The target was 14-3-3 protein beta/alpha-1-like from Ruditapes philippinarum.

Target sequence: MVVFILANNLIANASDIESKVLFLTMSGESNRHIAEIEDENKMETIELARVSYANAFDIARTALSGLNLIRLELALSYSMFYHDIMNDIDRAIEIASSELYCAIAEELDGTEYVTNDAFFQLMRVLKDKIDLWTEENDVDSR

Starting antibody Fv, with VH and VL each numbered sequentially: VH: EVQLVQSGPELKKPGASVKVSCKASGYTLTNQIINWVRQAPGQGLEWMGWIAMVIDGETYADDFKGRFVFSLDTSVSTAYLQISSLKAEDTAVYYCERRNRDDNWGQGTLVTVSS VL: DIQVTQSPSSLSASVGDRVTITCITSTDVGHRLNWYQQKPGKVPKLLISGATILQPGVPSRFSGSGSGTDFTLTISSLQPEDVATYYCLQIYGLILTFGQGTKVEIK

Predicted structure:
């Protein structure tokens, strides 16, 4: 209840692109966490999470640089949603890899630079997740 | 300001190995991508690949898969290029380069391979 | 691999001439193409990034244009200190490719 009311009010009052992406990401995360502990409405709550993440992702890819911290934070949370909740390891790897390597490509371009240490730490976390998930996928001989 | 300082020139015989170093000085290199670029005498620039310290990963151009190995030592902010089984056609200047707001090239390392 | 065709291979022009150098990529690289200048005996120097963005300290007679697959470096009025070899570098995905270079000389 409180998470739903807060997320809806923050999203409705978002004044810029970064804030809108951030609040939609938070809505996705909140609905994902609710779905993990609920039994009765689990599938509906999962769908709310998916829609919130998908909307955030569409906006982020269109309007934010690949070197934007909010965009990369979304990439981690959204890819983990697919891995942990949707059990879709291929899609999780695809989201994380696409966004990580987009960030690398924009770093190589050199027209924009990153000064935030948190961004580089997040790149490492994404890479570690991709490596872990890739190994899980390859070793899955079942 | 970050400066990229490369190791000195090398004279080698065919079949030997060489390891070129590229050390960042001034500030941390751990958040940077290092490109390696080759230039044979009188020839153009060839991109060899990159190594990214932050993700402990590398990519090689097709012509440089095999005998050419990038590595890094994050404790001393140094990237390395190792070339094994040296051939005469490996004679070139080898540059390390990184991109940030100010373009930054190492001074180049001449590797000469001759009998 | 993405291929880059840089033309001409060399050119000779008079001081004050307008000089154009082109790069054509085999695949749409958006704006991810850089231009470098290498004077004899020197390390390469970045002139233009992102196809059009002039780097600090680079004279305003240099300009870049294009996007997608067709890119141009222009020197509006060639100066003696512009004698160099010029390279484009495409940056797309994880792969970088230099053009073969254009040697610019004064007549």
């Amino acid at each position: 209840m409180v998470v739903f009311i807060l997320a809806n009010n923050l999203i409705a009052n978002a004044s810029d692109i970064e804030s809108k992406v951030l609040f939609l990401t938070m809505s996705g995360e909140s609905n994902r966490h609710i779905a993990e502990i609920e039994d009765e409405n689990k599938m509906e709550t999962i769908e709310l999470a998916r829609v919130s993440y998908a909307n955030a992702f569409d906006i982020a890819r269109t309007a934010l640089s690949g070197l934007n911290l909010i965009r990369l934070e979304l990439a981690l949370s959204y890819s983990m949603f697919y891995h942990d909740i949707m059990n879709d390891i291929d899609r999780a790897i695809e989201i994380a890899s696409s966004e990580l390597y987009c960030a690398i490509a924009e770093e190589l371009d050199g027209t924009e630079y990153v000064t935030n240490d948190a961004f580089f730490q997040l790149m490492r976390v994404l890479k570690d997740k991709i490596d872990l998930w890739t190994e899980e996928n390859d070793v899955d001989s079942r | 300001e970050v400066q990229l300082v490369q190791s000195g020139p090398e004279l080698k015989k065919p079949g030997a190995s060489v390891k070129v170093s590229c050390k960042a000085s001034g500030y941390t290199l751990t958040n940077q991508i290092i490109n390696w670029v080759r230039q044979a005498p009188g020839q153009g620039l060839e991109w060899m690949g990159w190594i990214a310290m932050v993700i402990d990963g590398e990519t090689y151009a097709d012509d440089f898969k095999g005998r050419f190995v990038f590595s890094l030592d994050t404790s001393v902010s140094t990237a390395y290029l190792q070339i094994s089984s040296l051939k005469a056609e490996d004679t070139a200047v080898y540059y390390c380069e990184r991109r940030n707001r100010d373009d930054n090239w190492g001074q180049g390392t001449l590797v000469t391979v001759s009998s | 691999d993405i291929q880059v065709t840089q033309s001409p291979s060399s050119l000779s022009a008079s001081v004050g001439d307008r000089v154009t150098i082109t790069c054509i990529t085999s695949t749409d690289v958006g704006h991810r193409l850089n231009w470098y200048q290498q004077k004899p005996g020197k390390v390469p120097k970045l002139l233009i990034s992102g196809a059009t963005i002039l780097q600090p300290g680079v004279p305003s007679r240099f300009s870049g244009s294009g996007s997608g697959t067709d890119f141009t470096l222009t020197i509006s009025s060639l100066q003696p200190e512009d004698v160099a070899t010029y390279y484009c570098l495409q940056i797309y995905g994880l792969i970088l490719t230099f053009g073969q270079g254009t040697k610019v000389e004064i007549k």

All structures and outcomes described here were computed rather than measured, and real binding may differ.

## Variant 1: VL 49 and 91

Against the starting design, swapping VL serine 49 to lysine and VL isoleucine 91 to arginine lost heavily on predicted affinity. VL Ile91 had rested against target Asp109, which the framework residue VL Ser49 only grazed. Positive charges might seem suited to an aspartate, but no reliable binding arrangement emerged, leaving the cause unclear.

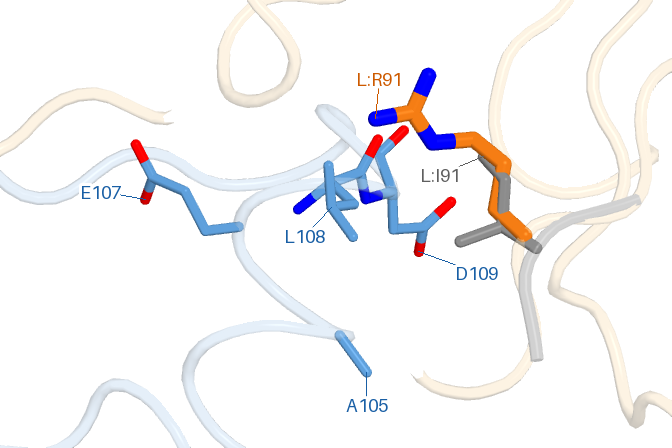
VL isoleucine 91 to arginine, overlaid on the earlier pose near target Ala105, Glu107, Leu108 and Asp109, with the old side chain gray, the new orange and the target blue. Dashes in these pictures mark polar contacts in a single prediction; the description keeps to bonds found in a majority of the models.

## Variant 2: VH 99 and VL 32

With VH arginine 99 to lysine and VL arginine 32 to glutamate introduced, predicted affinity fell sharply. VH Arg99 had touched target Gly110, and VL Arg32 had formed a salt bridge with target Glu106. Reversing the latter charge plausibly turned attraction into repulsion, although the complex was too uncertain to show it.

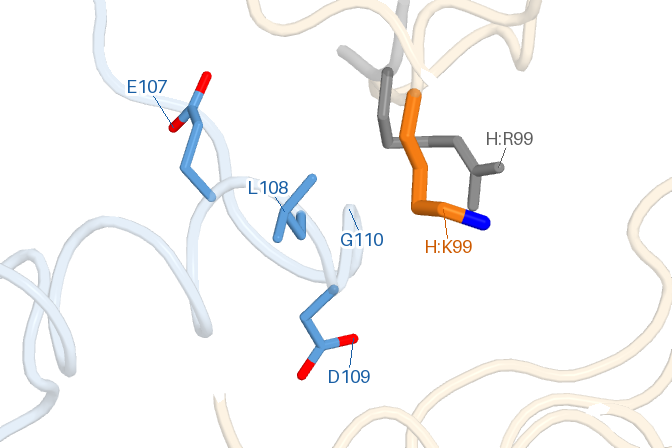
VH arginine 99 to lysine, near target Glu107 through Gly110.

## Variant 3: VH 55 and VL 94

Swapping VH isoleucine 55 to valine and VL leucine 94 to threonine left the binder far less sticky in the prediction. VH Ile55 had contacted target Ile104, Met123 and Lys127, while VL Leu94 covered target Tyr101 and Ile104. A smaller, more polar covering may have suited this largely hydrophobic surface poorly, but the new contacts could not be placed.

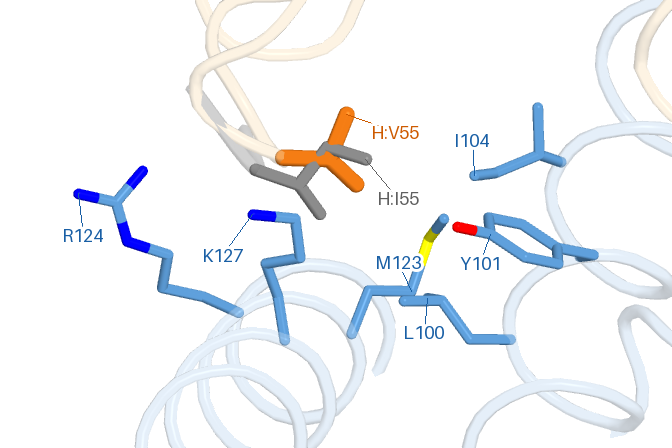
VH isoleucine 55 to valine, near target Ile104, Met123 and Lys127.

## Variant 4: VH 57 and 100

After VH glycine 57 to glutamate and VH asparagine 100 to glycine, predicted affinity improved, making this variant the current lead. VH Gly57, in CDR-H2, had made no lasting contact. Glutamate reached target Tyr101 with a hydrogen bond and lay against target Lys127, whose charge complemented its own.

VH position 100 only brushed target Gly110 before and after, so the glutamate seemed the likelier contributor, though neither swap was tested alone. The gain came despite a lost hydrogen bond between VL Asn34 and the backbone of target Asp109.

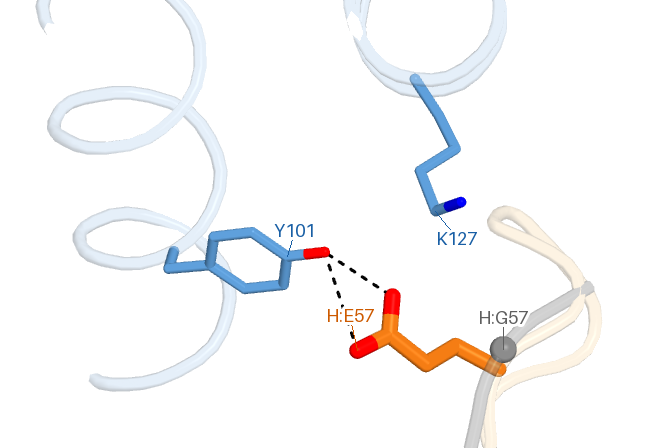
VH glycine 57 to glutamate, near target Tyr101 and Lys127.

## Variant 5: VH 55 and VL 55

Compared with the current lead, the binder carrying VH isoleucine 55 to valine and VL glutamine 55 to arginine showed a predicted loss of affinity. Valine, one carbon smaller, kept the same neighbors: target Leu100, Ile104, Met123 and Lys127. The arginine just reached target Gly110 and Thr111. Elsewhere, VH Ile33 left target Ile104 while hydrogen bonds formed, so the contacts offered no clear explanation.

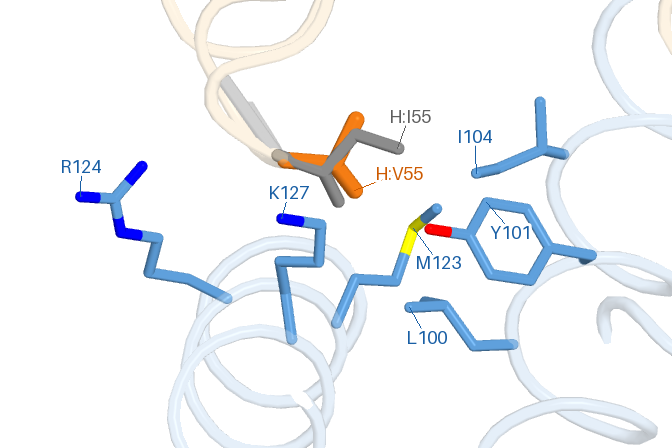
VH isoleucine 55 to valine, near target Leu100, Ile104, Met123 and Lys127.

## Variant 6: VH 33 and VL 91

For VH isoleucine 33 to lysine with VL isoleucine 91 to arginine, computed affinity dropped far below the current lead's. VH Ile33 had nestled against target Ile104, Glu107 and Leu108, and VL Ile91 against target Asp109. No dependable pose remained. Burying charges strips away their water, a cost that nearby acids may have failed to repay.

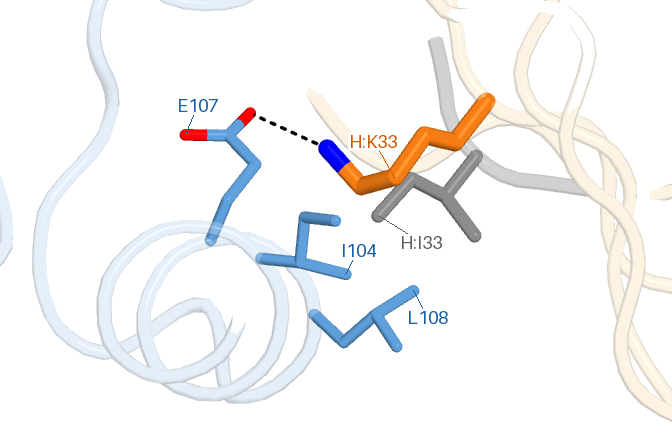
VH isoleucine 33 to lysine, near target Ile104, Glu107 and Leu108.

## Variant 7: VH 52 and 99

The variant with VH alanine 52 to tyrosine and VH arginine 99 to lysine won on predicted affinity and became the current lead. Where alanine had made no steady contact, the tyrosine lay against target Ile104 and Glu107 and hydrogen-bonded to the latter. A ring tipped with a hydroxyl appeared well matched to these nonpolar and acidic neighbors. VH Asp56 also gained a salt bridge to target Arg124.

VH Lys99 still touched target Leu108 but lacked arginine's hydrogen bond to its backbone. That lysine was tolerated here pointed toward the VL charge reversal as the trouble in variant 2.

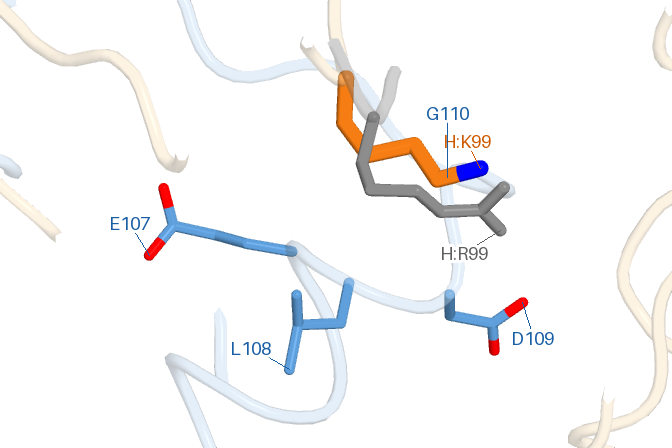
VH arginine 99 to lysine, near target Glu107 through Gly110.

## Variant 8: VH 31 and 56

With VH asparagine 31 to threonine and VH aspartate 56 to glutamate introduced, predicted affinity held about steady, and neither swap was kept. Threonine met target Phe120 as asparagine had. The longer acid preserved the salt bridge to target Arg124 and added packing there, without evident benefit.

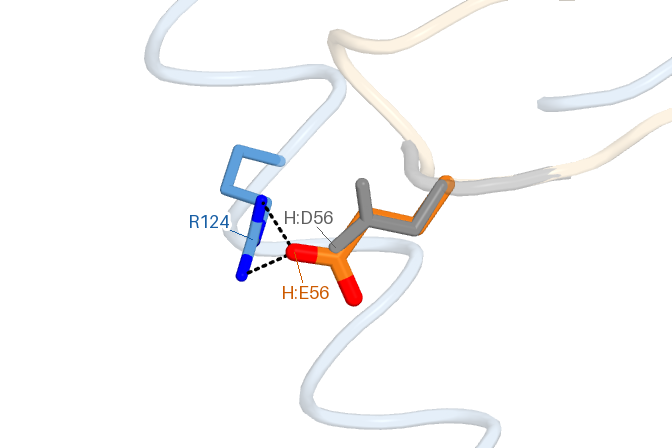
VH aspartate 56 to glutamate, near target Arg124.

## Variant 9: VL 50 and 96

Swapping VL glycine 50 to isoleucine and VL leucine 96 to phenylalanine loosened the binder's predicted grip. Isoleucine settled against target Thr111, and phenylalanine inherited the contact with target Leu108. However, VH Asp56 and VL Arg32 lost their salt bridges to target Arg124 and Glu106, respectively. The added bulk may have shifted the fit across both chains.

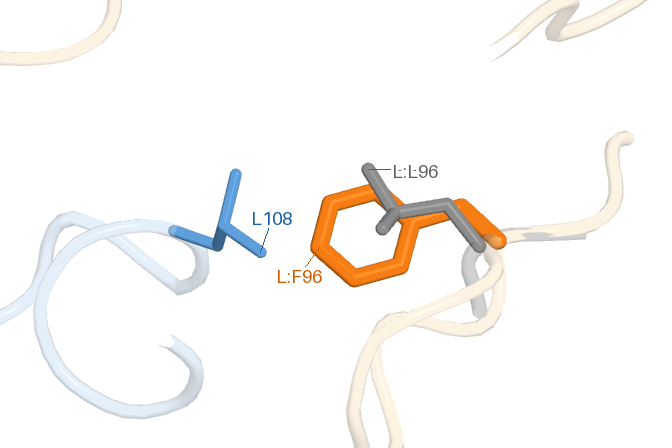
VL leucine 96 to phenylalanine, near target Leu108.

## Variant 10: VH 52 and 101

After VH tyrosine 52 to asparagine and VH arginine 101 to valine, predicted affinity was greatly reduced. The short amide scarcely reached target Ile104 and lost the hydrogen bond to target Glu107, whereas valine maintained contact with target Tyr113. Losing the ring was the more visible explanation, though removing a positive charge could also have mattered.

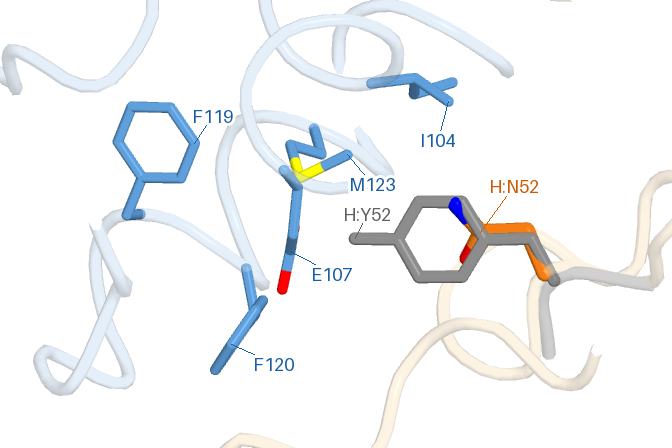
VH tyrosine 52 to asparagine, near target Ile104, Glu107 and Met123.

## Variant 11: VH 34 and 54

The binder carrying VH isoleucine 34 to phenylalanine and VH valine 54 to leucine showed essentially no change in predicted affinity, so the current lead stood. Neither residue at VH position 34 consistently met the target. VH Leu54 kept valine's contact with target Phe120 and its backbone hydrogen bond to target Arg124, suggesting room for either aliphatic side chain.

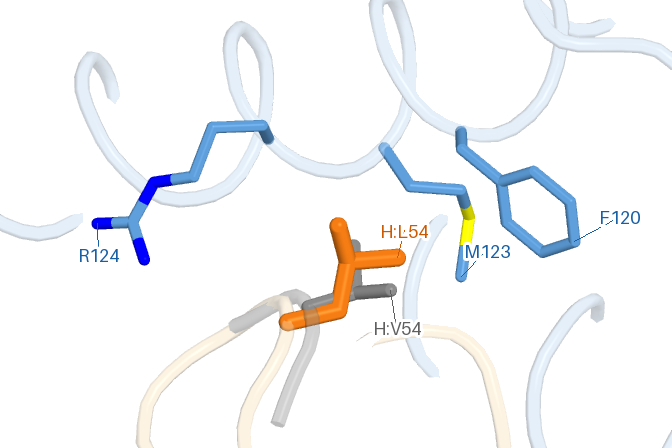
VH valine 54 to leucine, near target Phe120, Met123 and Arg124.

## Variant 12: VL 93 and 94

For VL glycine 93 to asparagine with VL leucine 94 to valine, computed affinity rose, and both CDR-L3 swaps entered the current lead. Valine retained target Tyr101 and Ile104 and added Leu108, so its compact, branched shape perhaps fitted this helix face better. VL Asn93, like glycine, only skimmed target Ala105.

VL Gly50 also gained a backbone hydrogen bond to target Asp109. The salt bridge from VH Asp56 to target Arg124 disappeared and was apparently dispensable.

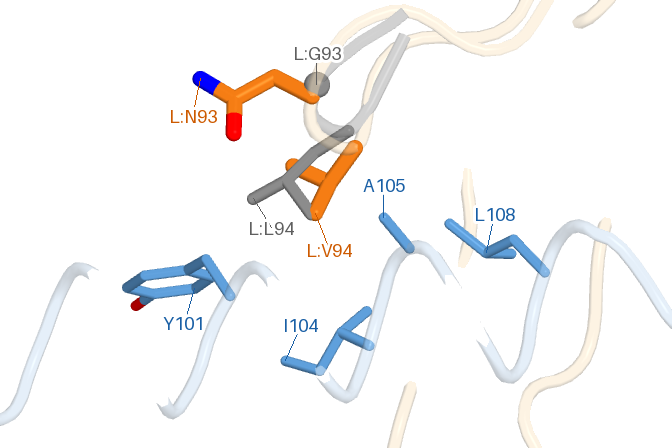
VL leucine 94 to valine and glycine 93 to asparagine, near target Tyr101, Ile104, Ala105 and Leu108.

## Variant 13: VL 49 and 94

Against the current lead, VL serine 49 to glutamine with VL valine 94 to leucine lost on predicted affinity. Both residues made new contacts: glutamine hydrogen-bonded to the backbone of target Gly110, and leucine added target Ala105. Yet VL Gly50 lost its bond to target Asp109, and VH Glu57 its packing against target Tyr101. The larger side chains may have gained ground at their neighbors' expense.

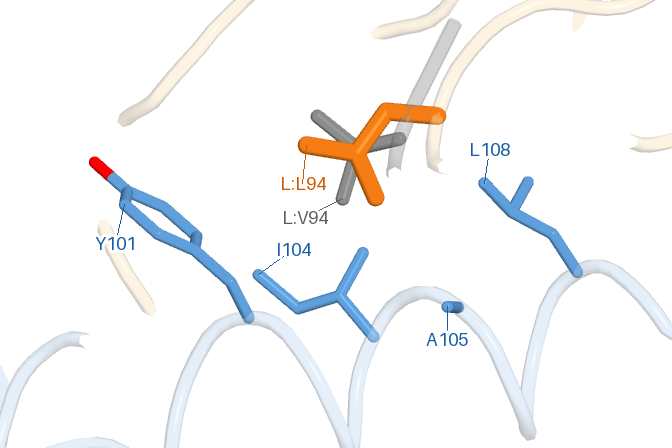
VL valine 94 to leucine, near target Tyr101, Ile104, Ala105 and Leu108.

## Variant 14: VH 52 and 57

With VH tyrosine 52 to phenylalanine and VH glutamate 57 to proline introduced, predicted affinity fell steeply. Lacking a hydroxyl, the ring lost its bond to target Glu107 and lay against target Phe120 and Met123 instead. Proline gave up glutamate's hydrogen bond to target Tyr101 and salt bridge to target Lys127. Both polar anchors vanished together, so their shares in the loss could not be separated.

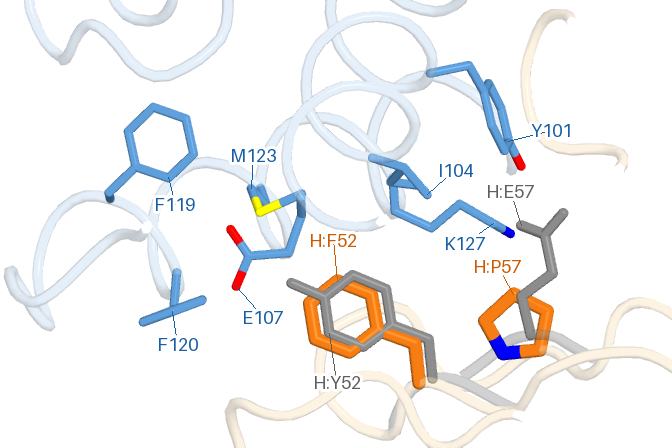
VH tyrosine 52 to phenylalanine and glutamate 57 to proline, near target Tyr101, Glu107, Phe120, Met123 and Lys127.

## Variant 15: VL 32 and 34

Swapping VL arginine 32 to glutamine and VL asparagine 34 to aspartate made the binder less sticky in the prediction. Neutral glutamine could not replace arginine's salt bridges to target Glu106 and Asp109. Aspartate put a negative charge beside target Asp109, whose backbone asparagine had hydrogen-bonded. Both changes probably worsened the match between CDR-L1 and this acidic patch.

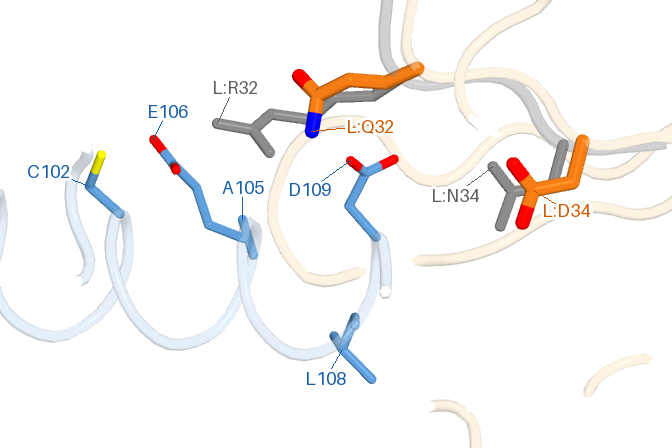
VL arginine 32 to glutamine and asparagine 34 to aspartate, near target Ala105, Glu106 and Asp109.

## Variant 16: VH 33 and 100

After VH isoleucine 33 to tryptophan and VH glycine 100 to methionine, predicted affinity was much reduced. Tryptophan covered target Ile104 and Leu108, while methionine hardly met the target. VH Trp33 and VH Lys99 both bonded to target Glu107, but VH Tyr52 lost its hold there, and VH Trp50 left target Leu108. The bulky indole may have displaced interactions worth more than those it created.

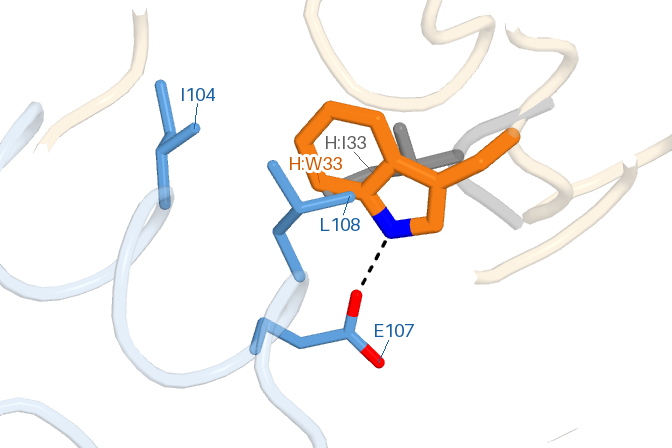
VH isoleucine 33 to tryptophan, near target Ile104, Glu107 and Leu108.

## Variant 17: VH 53 and VL 94

Compared with the current lead, the binder carrying VH methionine 53 to serine and VL valine 94 to glycine showed a predicted loss of affinity. VH position 53 only grazed target Arg124 either way. Glycine abandoned target Tyr101 and Ile104 and scarcely reached Leu108, making lost hydrophobic packing the likelier cause.

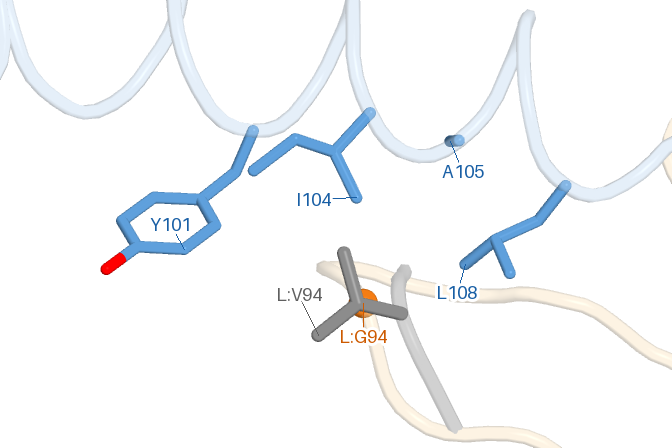
VL valine 94 to glycine, near target Tyr101, Ile104, Ala105 and Leu108.

## The final design

Variant 12 was the best overall, with predicted affinity far above the start. It carried VH Tyr52, Glu57, Lys99 and Gly100, together with VL Asn93 and Val94.

Final sequence: VH: EVQLVQSGPELKKPGASVKVSCKASGYTLTNQIINWVRQAPGQGLEWMGWIYMVIDEETYADDFKGRFVFSLDTSVSTAYLQISSLKAEDTAVYYCERKGRDDNWGQGTLVTVSS VL: DIQVTQSPSSLSASVGDRVTITCITSTDVGHRLNWYQQKPGKVPKLLISGATILQPGVPSRFSGSGSGTDFTLTISSLQPEDVATYYCLQIYNVILTFGQGTKVEIK

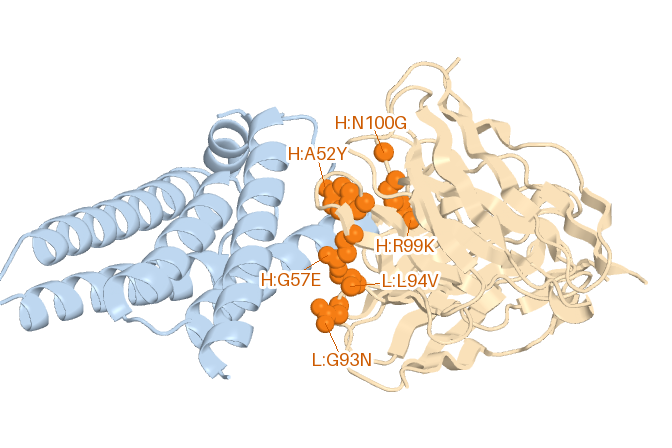
The whole final complex, with the target pale blue, the binder pale orange and side chains that differ from the start as orange spheres.

## What the predictions favored

On the helix face formed by target Tyr101, Ile104 and Leu108, the predictions favored a fitted hydrophobic covering from VH Ile33 and Trp50 and VL Ile91, Val94 and Leu96. Toward target Phe120 and Met123, they accepted valine or leucine at VH 54 and preferred designs retaining VH Ile55.

Around that core, they favored specific polar partners: VH Tyr52 for target Glu107, VH Glu57 for target Tyr101 and Lys127, positive VL Arg32 for target Glu106 and Asp109, and neutral VL Asn34 for the backbone of target Asp109.

Because the swaps came in pairs, preferences at single positions remained inferences. Designs fared worse in the predictions with positive charge at VH 33 or VL 91, acids at VL 32 or 34, or extra bulk at VH 33 or VL 49, 50 and 96. Replacing VH Tyr52 or removing the hydrophobic side chain at VL 94 also accompanied losses.